# Shaping a nanobody against a bacterial DUF4393 protein

The target is a bacterial DUF4393 domain-containing protein. Its binding site is built mainly from β-strands, bordered by loops and a stretch of helix. The binder is a 125-residue nanobody that engages this site chiefly through its CDR3 loop.

Target sequence: MMMGMDKPEDIAKLLPLSDIYKDLAQPAAKQVGGALESTAKVARLLLAPIEYLAAQSDRWQRYLTRIAEQVPEERRIEAHPQVAGPVLEGLRYVDENNVIADLFINLLARAIDRDRVSEAHPAFASIISQLSSDEAQIIFWLRKKRFLYRQYAAFNSEQKTFSAKQVIENEFPTNKLIFPENFAVYMDHLHSLNLAGIWQQGNQEPIFEGEAAIQTGVNITSYAQLTSFGSMFAQACVPEKLPDSIA

Starting nanobody: EVQLLESGGGEVQPGGSLRLSCAASGFTFSKAIMSWYRQAPGKQREWVSTILTDGTTYYAESVKGRFTISRDNAKNTLYLQMSSLRAEDTAVYYCAKINTSGPYRLDSSEDYDYWGQGTLVTVKP

Computed backbone of the complex, before any changes:
């Protein structure tokens, strides 16, 4: 049995809070010399994340306990402020039962782990803040395999135009999403974040009809899959098992 | 509007030569993969040759050594130089703009493959 206990305070000391919140440690006398009302509003805005965490002390202790469970004591290092700061800010606004909180907690666990700190990319906290729970669910499934995605479009040979796009097969389990109808828009958003995409596999398959072989449509086979950066993100941030919580 | 206009087809004796041209417009030609396909009467359309954006070329085994694909990006024109023609080369030849890895949204004409109307090549028996 390890003599080092997995207490929240052992993790808390690894967070560079003074470096993250150094503006709060500076004397207020310098700011009082300016616009007093504006200074008080600015100070209250800067203190809001700390006040929120303090009011939720049991919640914060549960987060730190979960991190301690992931990182053996002998591997623990101080987190870089560039990663820890944005994670703390992101956790302020997310319900504890939301999968997005799990992503932030895992990222922070990587940042304090000597063996895994290379996975704690500084962009990841910002990326997590831009995800819905459905998009986290999509990344979880895409970590397992790529998914077939087939489309059809009609072709007007006189106008040289494609129209009436439809998805004729989608292997992704959209029934795992809160909003299954948003799958394509979610994939577009994940692509803009360089995490995932749907990319054509092989040649487009034109459909020809009649003796003149006039094109009437096209079938296009694609796969939904992670990018290399998306795989790094999934390994660092996405839990091995998704919780039963919803957005 | 994407347009691919083939020309240069005709009748030729066995062992003869023809040069096909394809005038392209409506897309950025220099960024497109271009191919020739052909379709003999009663047969499925078959791949003949492809030229990549960097000028790398590929040929079907049946035409290798006899056909040469080339492109002139300044003129937006694709070429197929055919020599040592055989009766089995008789077909309608199609110019094609090919997209082998495209965006999933399919929102513009550049996201789709396009085919010309074809030019007939007849090699006399």
């Amino acid at each position: 049995m390890m003599m080092g206990m997995d207490k929240p305070e052992d993790i808390a000391k690894l967070l560079p809070l003074s470096d993250i919140y150094k503006d709060l440690a500076q004397p207020a006398a310098k700011q009082v010399g300016g616009a007093l009302e504006s200074t008080a509003k600015v100070a209250r805005l800067l203190l809001a994340p700390i006040e929120y965490l303090a009011a939720q002390s049991d919640r914060w202790q549960r987060y730190l306990t979960r991190i301690a469970e992931q990182v053996p004591e002998e591997r623990r290092i101080e987190a870089h402020p560039q990663v820890a700061g944005p994670v703390l800010e992101g956790l302020r606004y997310v319900d504890e039962n939301n999968v997005i909180a799990d992503l932030f907690i895992n990222l922070l666990a990587r940042a304090i782990d000597r063996d895994r700190v290379s996975e704690a990319h500084p962009a990841f906290a910002s990326i997590i803040s831009q995800l819905s729970s459905d998009e986290a669910q999509i990344i979880f499934w895409l970590r397992k395999k790529r998914f077939l995605y087939r489309q059809y479009a009609a072709f007007n040979s006189e106008q040289k135009t494609f129209s009436a796009k439809q998805v004729i097969e989608n292997e992704f389990p959209t029934n795992k999403l809160i909003f299954p109808e948003n799958f394509a828009v979610y994939m577009d958003h994940l692509h803009s974040l360089n995490l995932a995409g749907i990319w054509q596999q092989g040649n487009q398959e034109p459909i020809f009809e009649g003796e003149a072989a006039i094109q009437t449509g096209v079938n296009i086979t694609s796969y939904a899959q992670l990018t290399s950066f998306g795989s790094m993100f999934a390994q660092a941030c996405v839990p091995e098992k998704l919780p039963d919580s919803i957005a | 509007e994407v347009q691919l206009l083939e020309s240069g087809g005709g009748e030729v004796q066995p062992g003869g030569s023809l040069r096909l041209s394809c005038a392209a417009s409506g897309f950025t030609f220099s960024k497109a993969i271009m191919s020739w396909y052909r379709q003999a009467p009663g047969k499925q359309r078959e791949w003949v040759s492809t030229i990549l954006t960097d000028g790398t070329t590929y040929y079907a085994e049946s035409v290798k050594g006899r056909f040469t694909i080339s492109r002139d990006n300044a003129k937006n024109t694709l070429y197929l130089q055919m020599s040592s023609l055989r009766a089995e080369d008789t077909a309608v030849y199609y110019c094609a703009k090919i997209n082998t890895s495209g965006p999933y949204r399919l929102d513009s004409s550049e996201d789709y493959d396009y085919w010309g109307q074809g030019t007939l090549v007849t090699v006399k028996p």

All structures here, and all verdicts on binding, are computed rather than measured. Numbering runs sequentially along each chain and follows no antibody scheme; every residue named with a number above 125 belongs to the target, and the rest to the nanobody. Each mutant is built on and compared with the reference, the best design so far.

## The CDR3 loop across the strands

Problem. Does G102R+S108R impair binding to the target?

Solution. Yes, predicted binding is severely impaired. The nanobody's G102 lightly brushes target I198, W199 and Q200, while S108 has no lasting partner. The mutant docks differently, with R102 grazing F208 and R108 still unengaged. A long, charged side chain may not fit where glycine sits, though either mutation could be responsible.

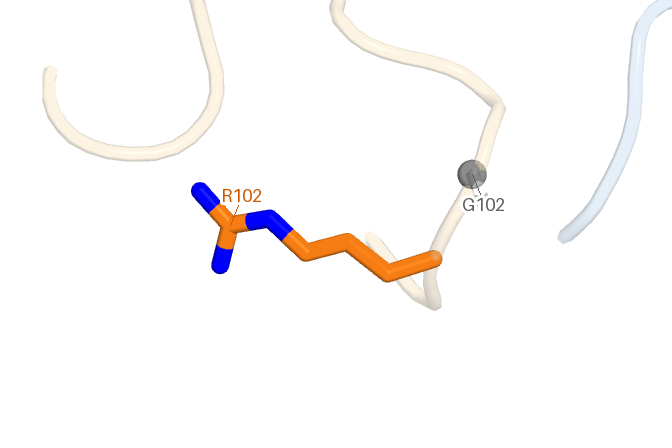
G102R, with the old binder laid onto the new pose: the old side chain is gray, the new one orange, and no target residue (blue in these close-ups) is near enough to draw. Only one of the repeated predictions is pictured each time, with dashes for its possible hydrogen bonds; the text follows the consensus of the predictions, so the two can differ.

Problem. Would you expect Y104V+D107Y+D113N to loosen the nanobody's hold?

Solution. Yes, the modelled hold loosens greatly. In the reference, Y104 hydrogen-bonds to target D188 and rests against I198, D107 forms a salt bridge with K165, and the D113 backbone bonds to Q204. The mutant cannot be placed reliably, so its contacts are unknown, but it lacks both the hydroxyl and the charge behind the first two bonds.

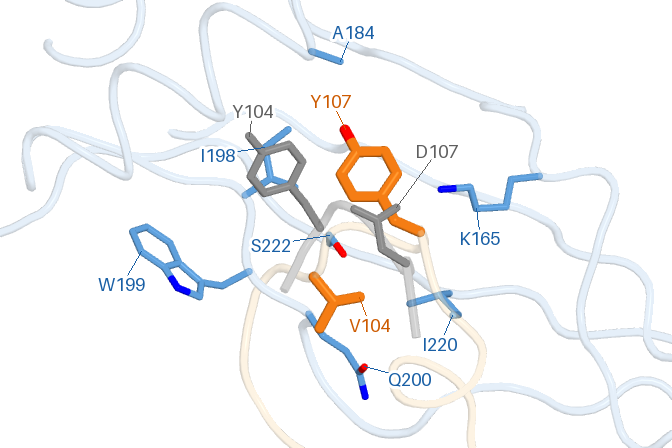
Y104V and D107Y, overlaid on the reference pose, with target residues including K165, I198, Q200 and I220.

Problem. If we make N99R+L106I+D111G, do we lose affinity?

Solution. Yes, predicted affinity falls. R99 gives up the backbone hydrogen bond that N99 makes to target Q200. L106 nestles against Q151, K165 and I220, whereas I106 only skims the first two, and neighbouring R105 loses its backbone bond to K165. G111 preserves the bond to Q204, which needs no side chain, so the other two mutations are likelier causes.

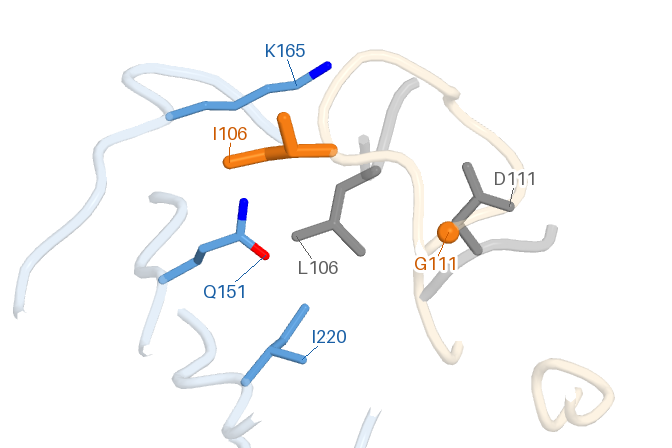
L106I and D111G, with target Q151, K165 and I220.

## From the helix at D188 to the strand at F162

Problem. Does G102T+Y104F+Y114D leave affinity intact?

Solution. No, computed affinity drops sharply, and no dependable binding mode emerges. F104 lacks the hydroxyl that bonds to target D188, D114 puts a small acid where a ring lay against F162, and T102 adds bulk at a flexible glycine. Any of these could contribute.

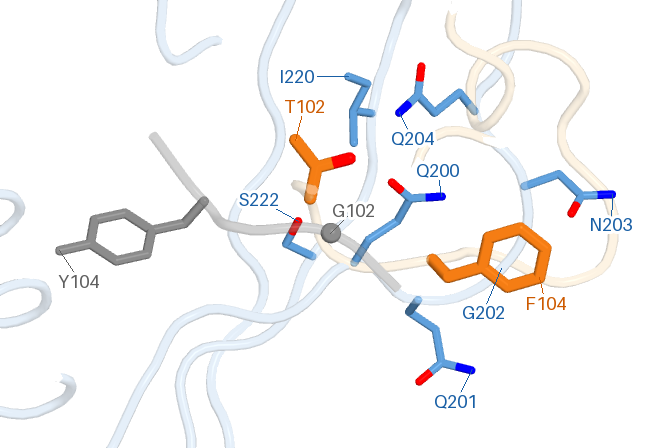
Y104F and G102T, overlaid on the reference pose, with target Q200 through Q204, I220 and S222.

Problem. How would you characterise the impact of L106V+Y114R on the bound state?

Solution. The modelled bound state is stabilised, and this mutant becomes the reference. V106 packs less widely than leucine, but stays against target I220 and bonds to Q151 through its backbone. R114 keeps the contact with F162 and adds a hydrogen bond to the K160 backbone. Arginine plausibly suits this spot because it can lie along a ring while donating hydrogen bonds from its tip.

The loop also adjusts: P103 gains a backbone-to-backbone bond with target Q200 and Y104 reaches G197, while N99 and R105 lose their backbone bonds to Q200 and K165. Neither mutation can be credited alone.

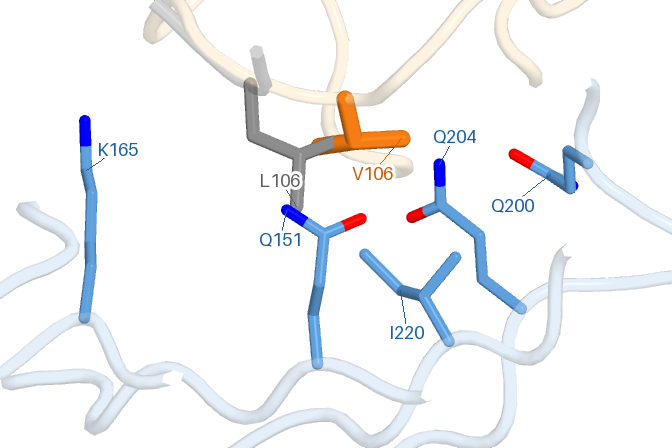
L106V among target Q151, K165, Q200, Q204 and I220.

## The Q200 strand and the hydrophobic patch

Problem. Does P103L+Y112W impair binding?

Solution. Yes, binding is predicted to weaken. L103 retains the backbone bond to target Q200 but loses proline's packing there. W112 touches the same largely hydrophobic patch as tyrosine: A153, F162, K165, V218 and I220. Elsewhere R105 leaves Y149, while R45 and S101 gain hydrogen bonds. These mixed changes do not clearly explain the decline.

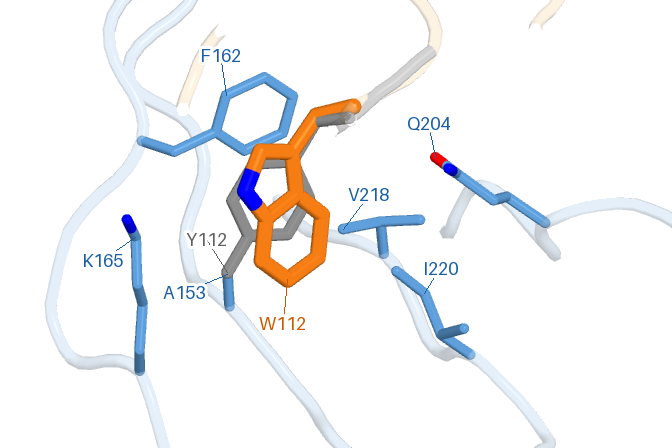
Y112W with target A153, F162, K165, Q204, V218 and I220.

Problem. Would you expect N99P+P103Y+R105K to loosen the hold?

Solution. Yes, the predicted hold is far looser. In the reference, R105 lies against target Y149 and I198, forms a salt bridge with D188 and pairs its backbone with that of I198. K105 keeps the charge, yet only grazes K165 and D188.

Meanwhile Y103 bonds to D188 and takes over H191, G197 and W199 from Y104, suggesting that the two tyrosines compete for one surface. P99 makes little contact, much like the asparagine before it.

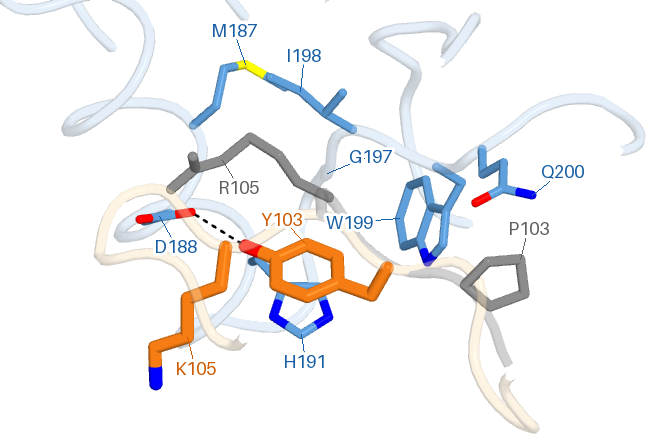
P103Y and R105K, with target M187, D188, H191 and G197 through Q200.

Problem. If we make P103I+V106I, do we lose affinity?

Solution. Yes, expected affinity falls steeply. P103 and V106 tie the loop to target Q200, Q151 and I220, but neither isoleucine holds a stable contact. The nanobody shifts, and R105 comes away from Y149 and I198. Losing proline's constraint while adding bulk may reshape the loop.

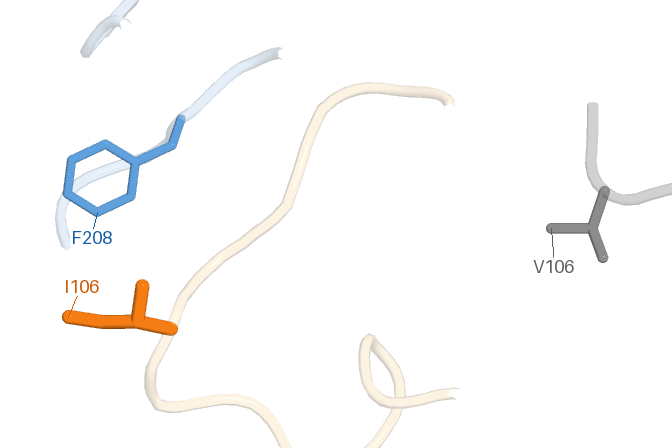
V106I, with the old binder laid onto the new pose and target F208 drawn.

## Around Q204 and K165

Problem. Does N99G+D113Q leave affinity intact?

Solution. No, predicted affinity drops heavily, and the mutant finds no convincing placement. N99 has no persistent target partner in the reference, while D113 sits against Q204 and bonds to it through the backbone. These contacts hardly explain so large a loss; one or both residues may support the shape of CDR3.

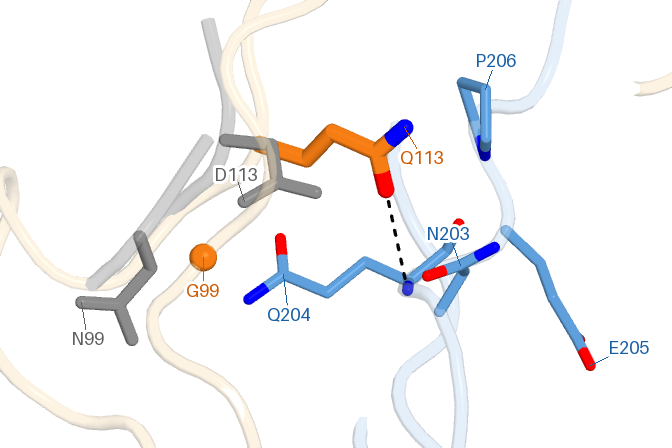
D113Q and N99G, with target N203, Q204, E205 and P206.

Problem. What does P103H+D107I+Y112L do to the bound state?

Solution. The computed bound state is destabilised. H103 keeps the backbone bond to target Q200, but I107 loses the one that D107 makes to K165. L112 still meets F162 and I220 but no longer covers A153, K165 or V218, which suggests that leucine is too small for this patch. New hydrogen bonds from S101 and G102 apparently do not compensate.

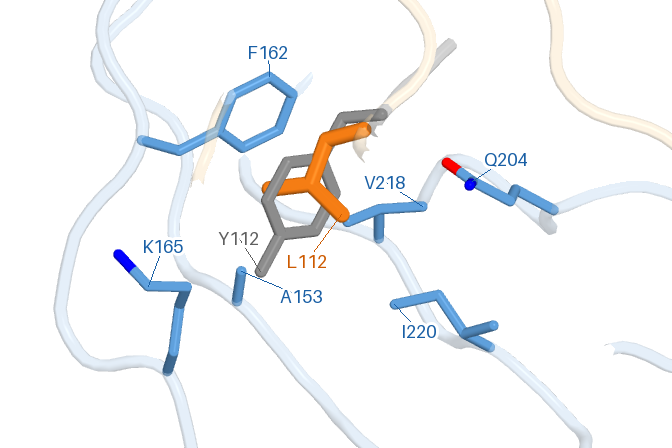
Y112L with target A153, F162, K165, Q204, V218 and I220.

## The surfaces around I198 and F162

Problem. Does R105Y+S108P impair binding?

Solution. Yes, modelled binding is much weaker. Of arginine's contacts, Y105 retains only packing against target I198, and a neutral ring cannot replace the salt bridge to D188. P108 just brushes K165, where serine was free. The nanobody shifts and V106 loses its bond to Q151. Both the lost charge and a stiffer backbone could matter.

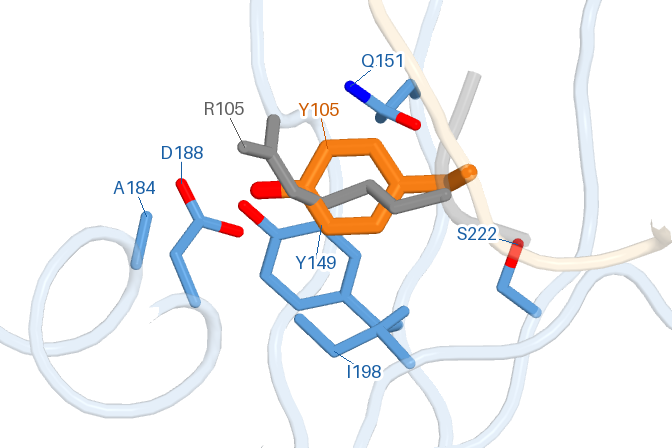
R105Y with target Y149, Q151, A184, D188, I198 and S222.

Problem. Would you expect Y112F+R114V to loosen the hold?

Solution. Yes, it is predicted to loosen greatly. F112 covers the same patch as tyrosine. V114 still touches target F162, but its side chain cannot hydrogen-bond to K160, which the nanobody's V2 and Q3 now engage. R105 also leaves Y149. The missing arginine bond is a plausible contributor, although the contacts only partly explain the size of the drop.

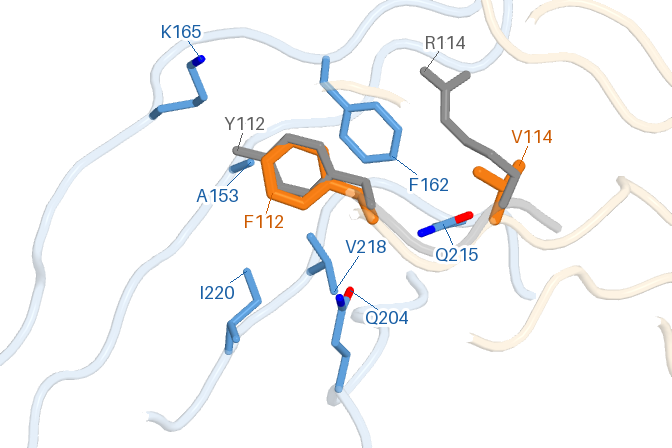
Y112F and R114V, with target residues including A153, F162, V218 and I220.

Problem. If we make R105I+R114E, do we lose affinity?

Solution. Yes, computed affinity falls a long way. I105 preserves packing with target Y149 and I198 and the backbone bond, and adds Q151, but cannot form the salt bridge to D188. E114 loses the K160 bond and only skims F155 and F162. Although D107 gains a salt bridge to K165, the result suggests that at least one arginine is hard to replace.

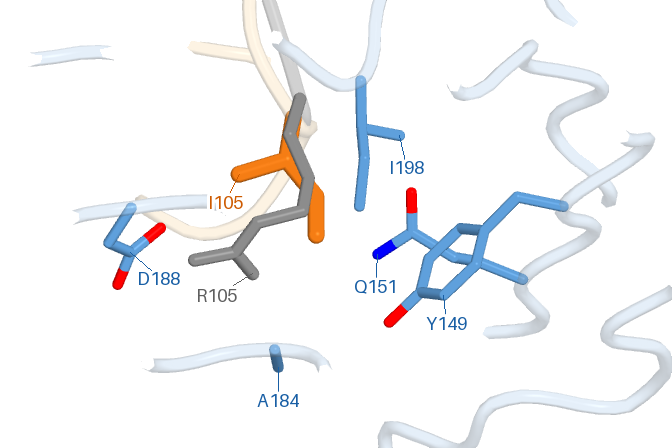
R105I with target Y149, Q151, A184, D188 and I198.

## From Q151 to the G202 loop

Problem. Does P103T+V106T+D107Y leave affinity intact?

Solution. Predicted affinity actually increases, and this mutant becomes the reference. Y107 keeps the backbone bond to target K165, lies against Q151 and I220, and hydrogen-bonds to Q200. A ring tipped with a hydroxyl seems well suited to this partly polar surface.

T106 trades valine's contacts for a backbone bond to K165, and T103 maintains the backbone pairing with Q200. G102 and R105 gain backbone bonds to Q200 and Q151, respectively. D107Y also appeared in the much poorer Y104V+D107Y+D113N, so the credit belongs to the combination.

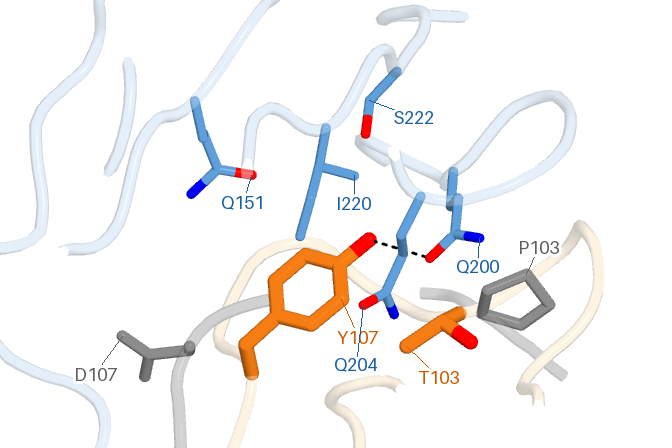
D107Y and P103T, with target Q151, Q200, Q204, I220 and S222.

Problem. How would you characterise the impact of S101Y+R114N on the bound state?

Solution. The modelled bound state is strongly destabilised, with no trustworthy docking left. In the reference, S101 bonds to the backbone of target G202, while R114 bonds to that of K160 and leans on F162. Tyrosine may be too bulky for the first role, and asparagine too short for the second.

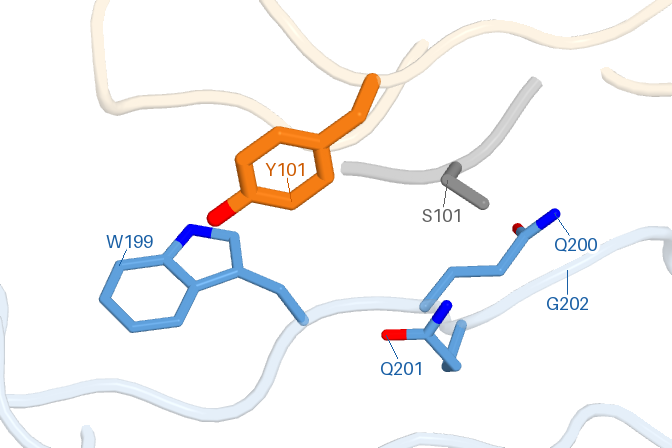
S101Y, overlaid on the reference pose, with target W199, Q200, Q201 and G202.

## The whole interface

The best design overall carries P103T+L106T+D107Y+Y114R relative to the starting nanobody and is predicted to bind better, with a confidently modelled interface.

Final sequence: EVQLLESGGGEVQPGGSLRLSCAASGFTFSKAIMSWYRQAPGKQREWVSTILTDGTTYYAESVKGRFTISRDNAKNTLYLQMSSLRAEDTAVYYCAKINTSGTYRTYSSEDYDRWGQGTLVTVKP

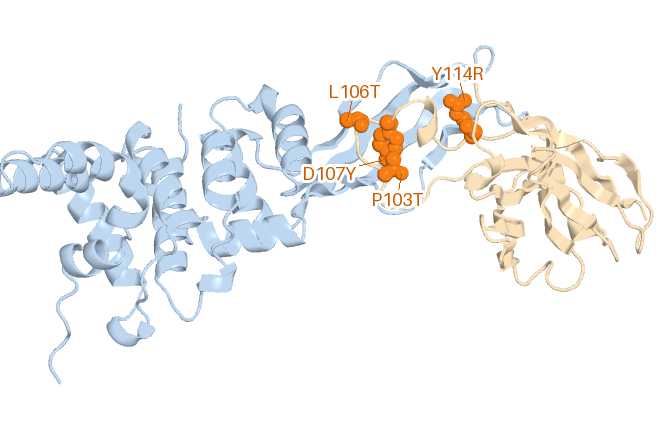
The final complex, with the target pale blue, the nanobody pale orange and the side chains that differ from the start as orange spheres.

Because the mutations always came in groups, preferences at single positions are inferences. The predictions favor tyrosines at nanobody positions 104, 107 and 112. Y104 bonds to target D188 and covers H191 and G197 through W199, Y107 spans Q151, Q200 and I220, and Y112 fills the patch of A153, F162, V218 and I220. They also favor arginine at 105, pairing with D188, and at 114, reaching the K160 backbone alongside F162.

Around these anchors, the predictions favor compact residues: S101, G102, proline or threonine at 103, and valine or threonine at 106. The backbones of D111 and D113 hold target Q204, while framework R45 and W115 rest on F208.

The predictions disfavor combinations that add bulk at 101 to 103, put isoleucine at 106, or replace Y104, Y112 or either anchoring arginine, even where the substitute is chemically similar. Mutants that alter N99, S108 or D113 also fare worse, so modest contact with the target is no assurance that a position is free to change.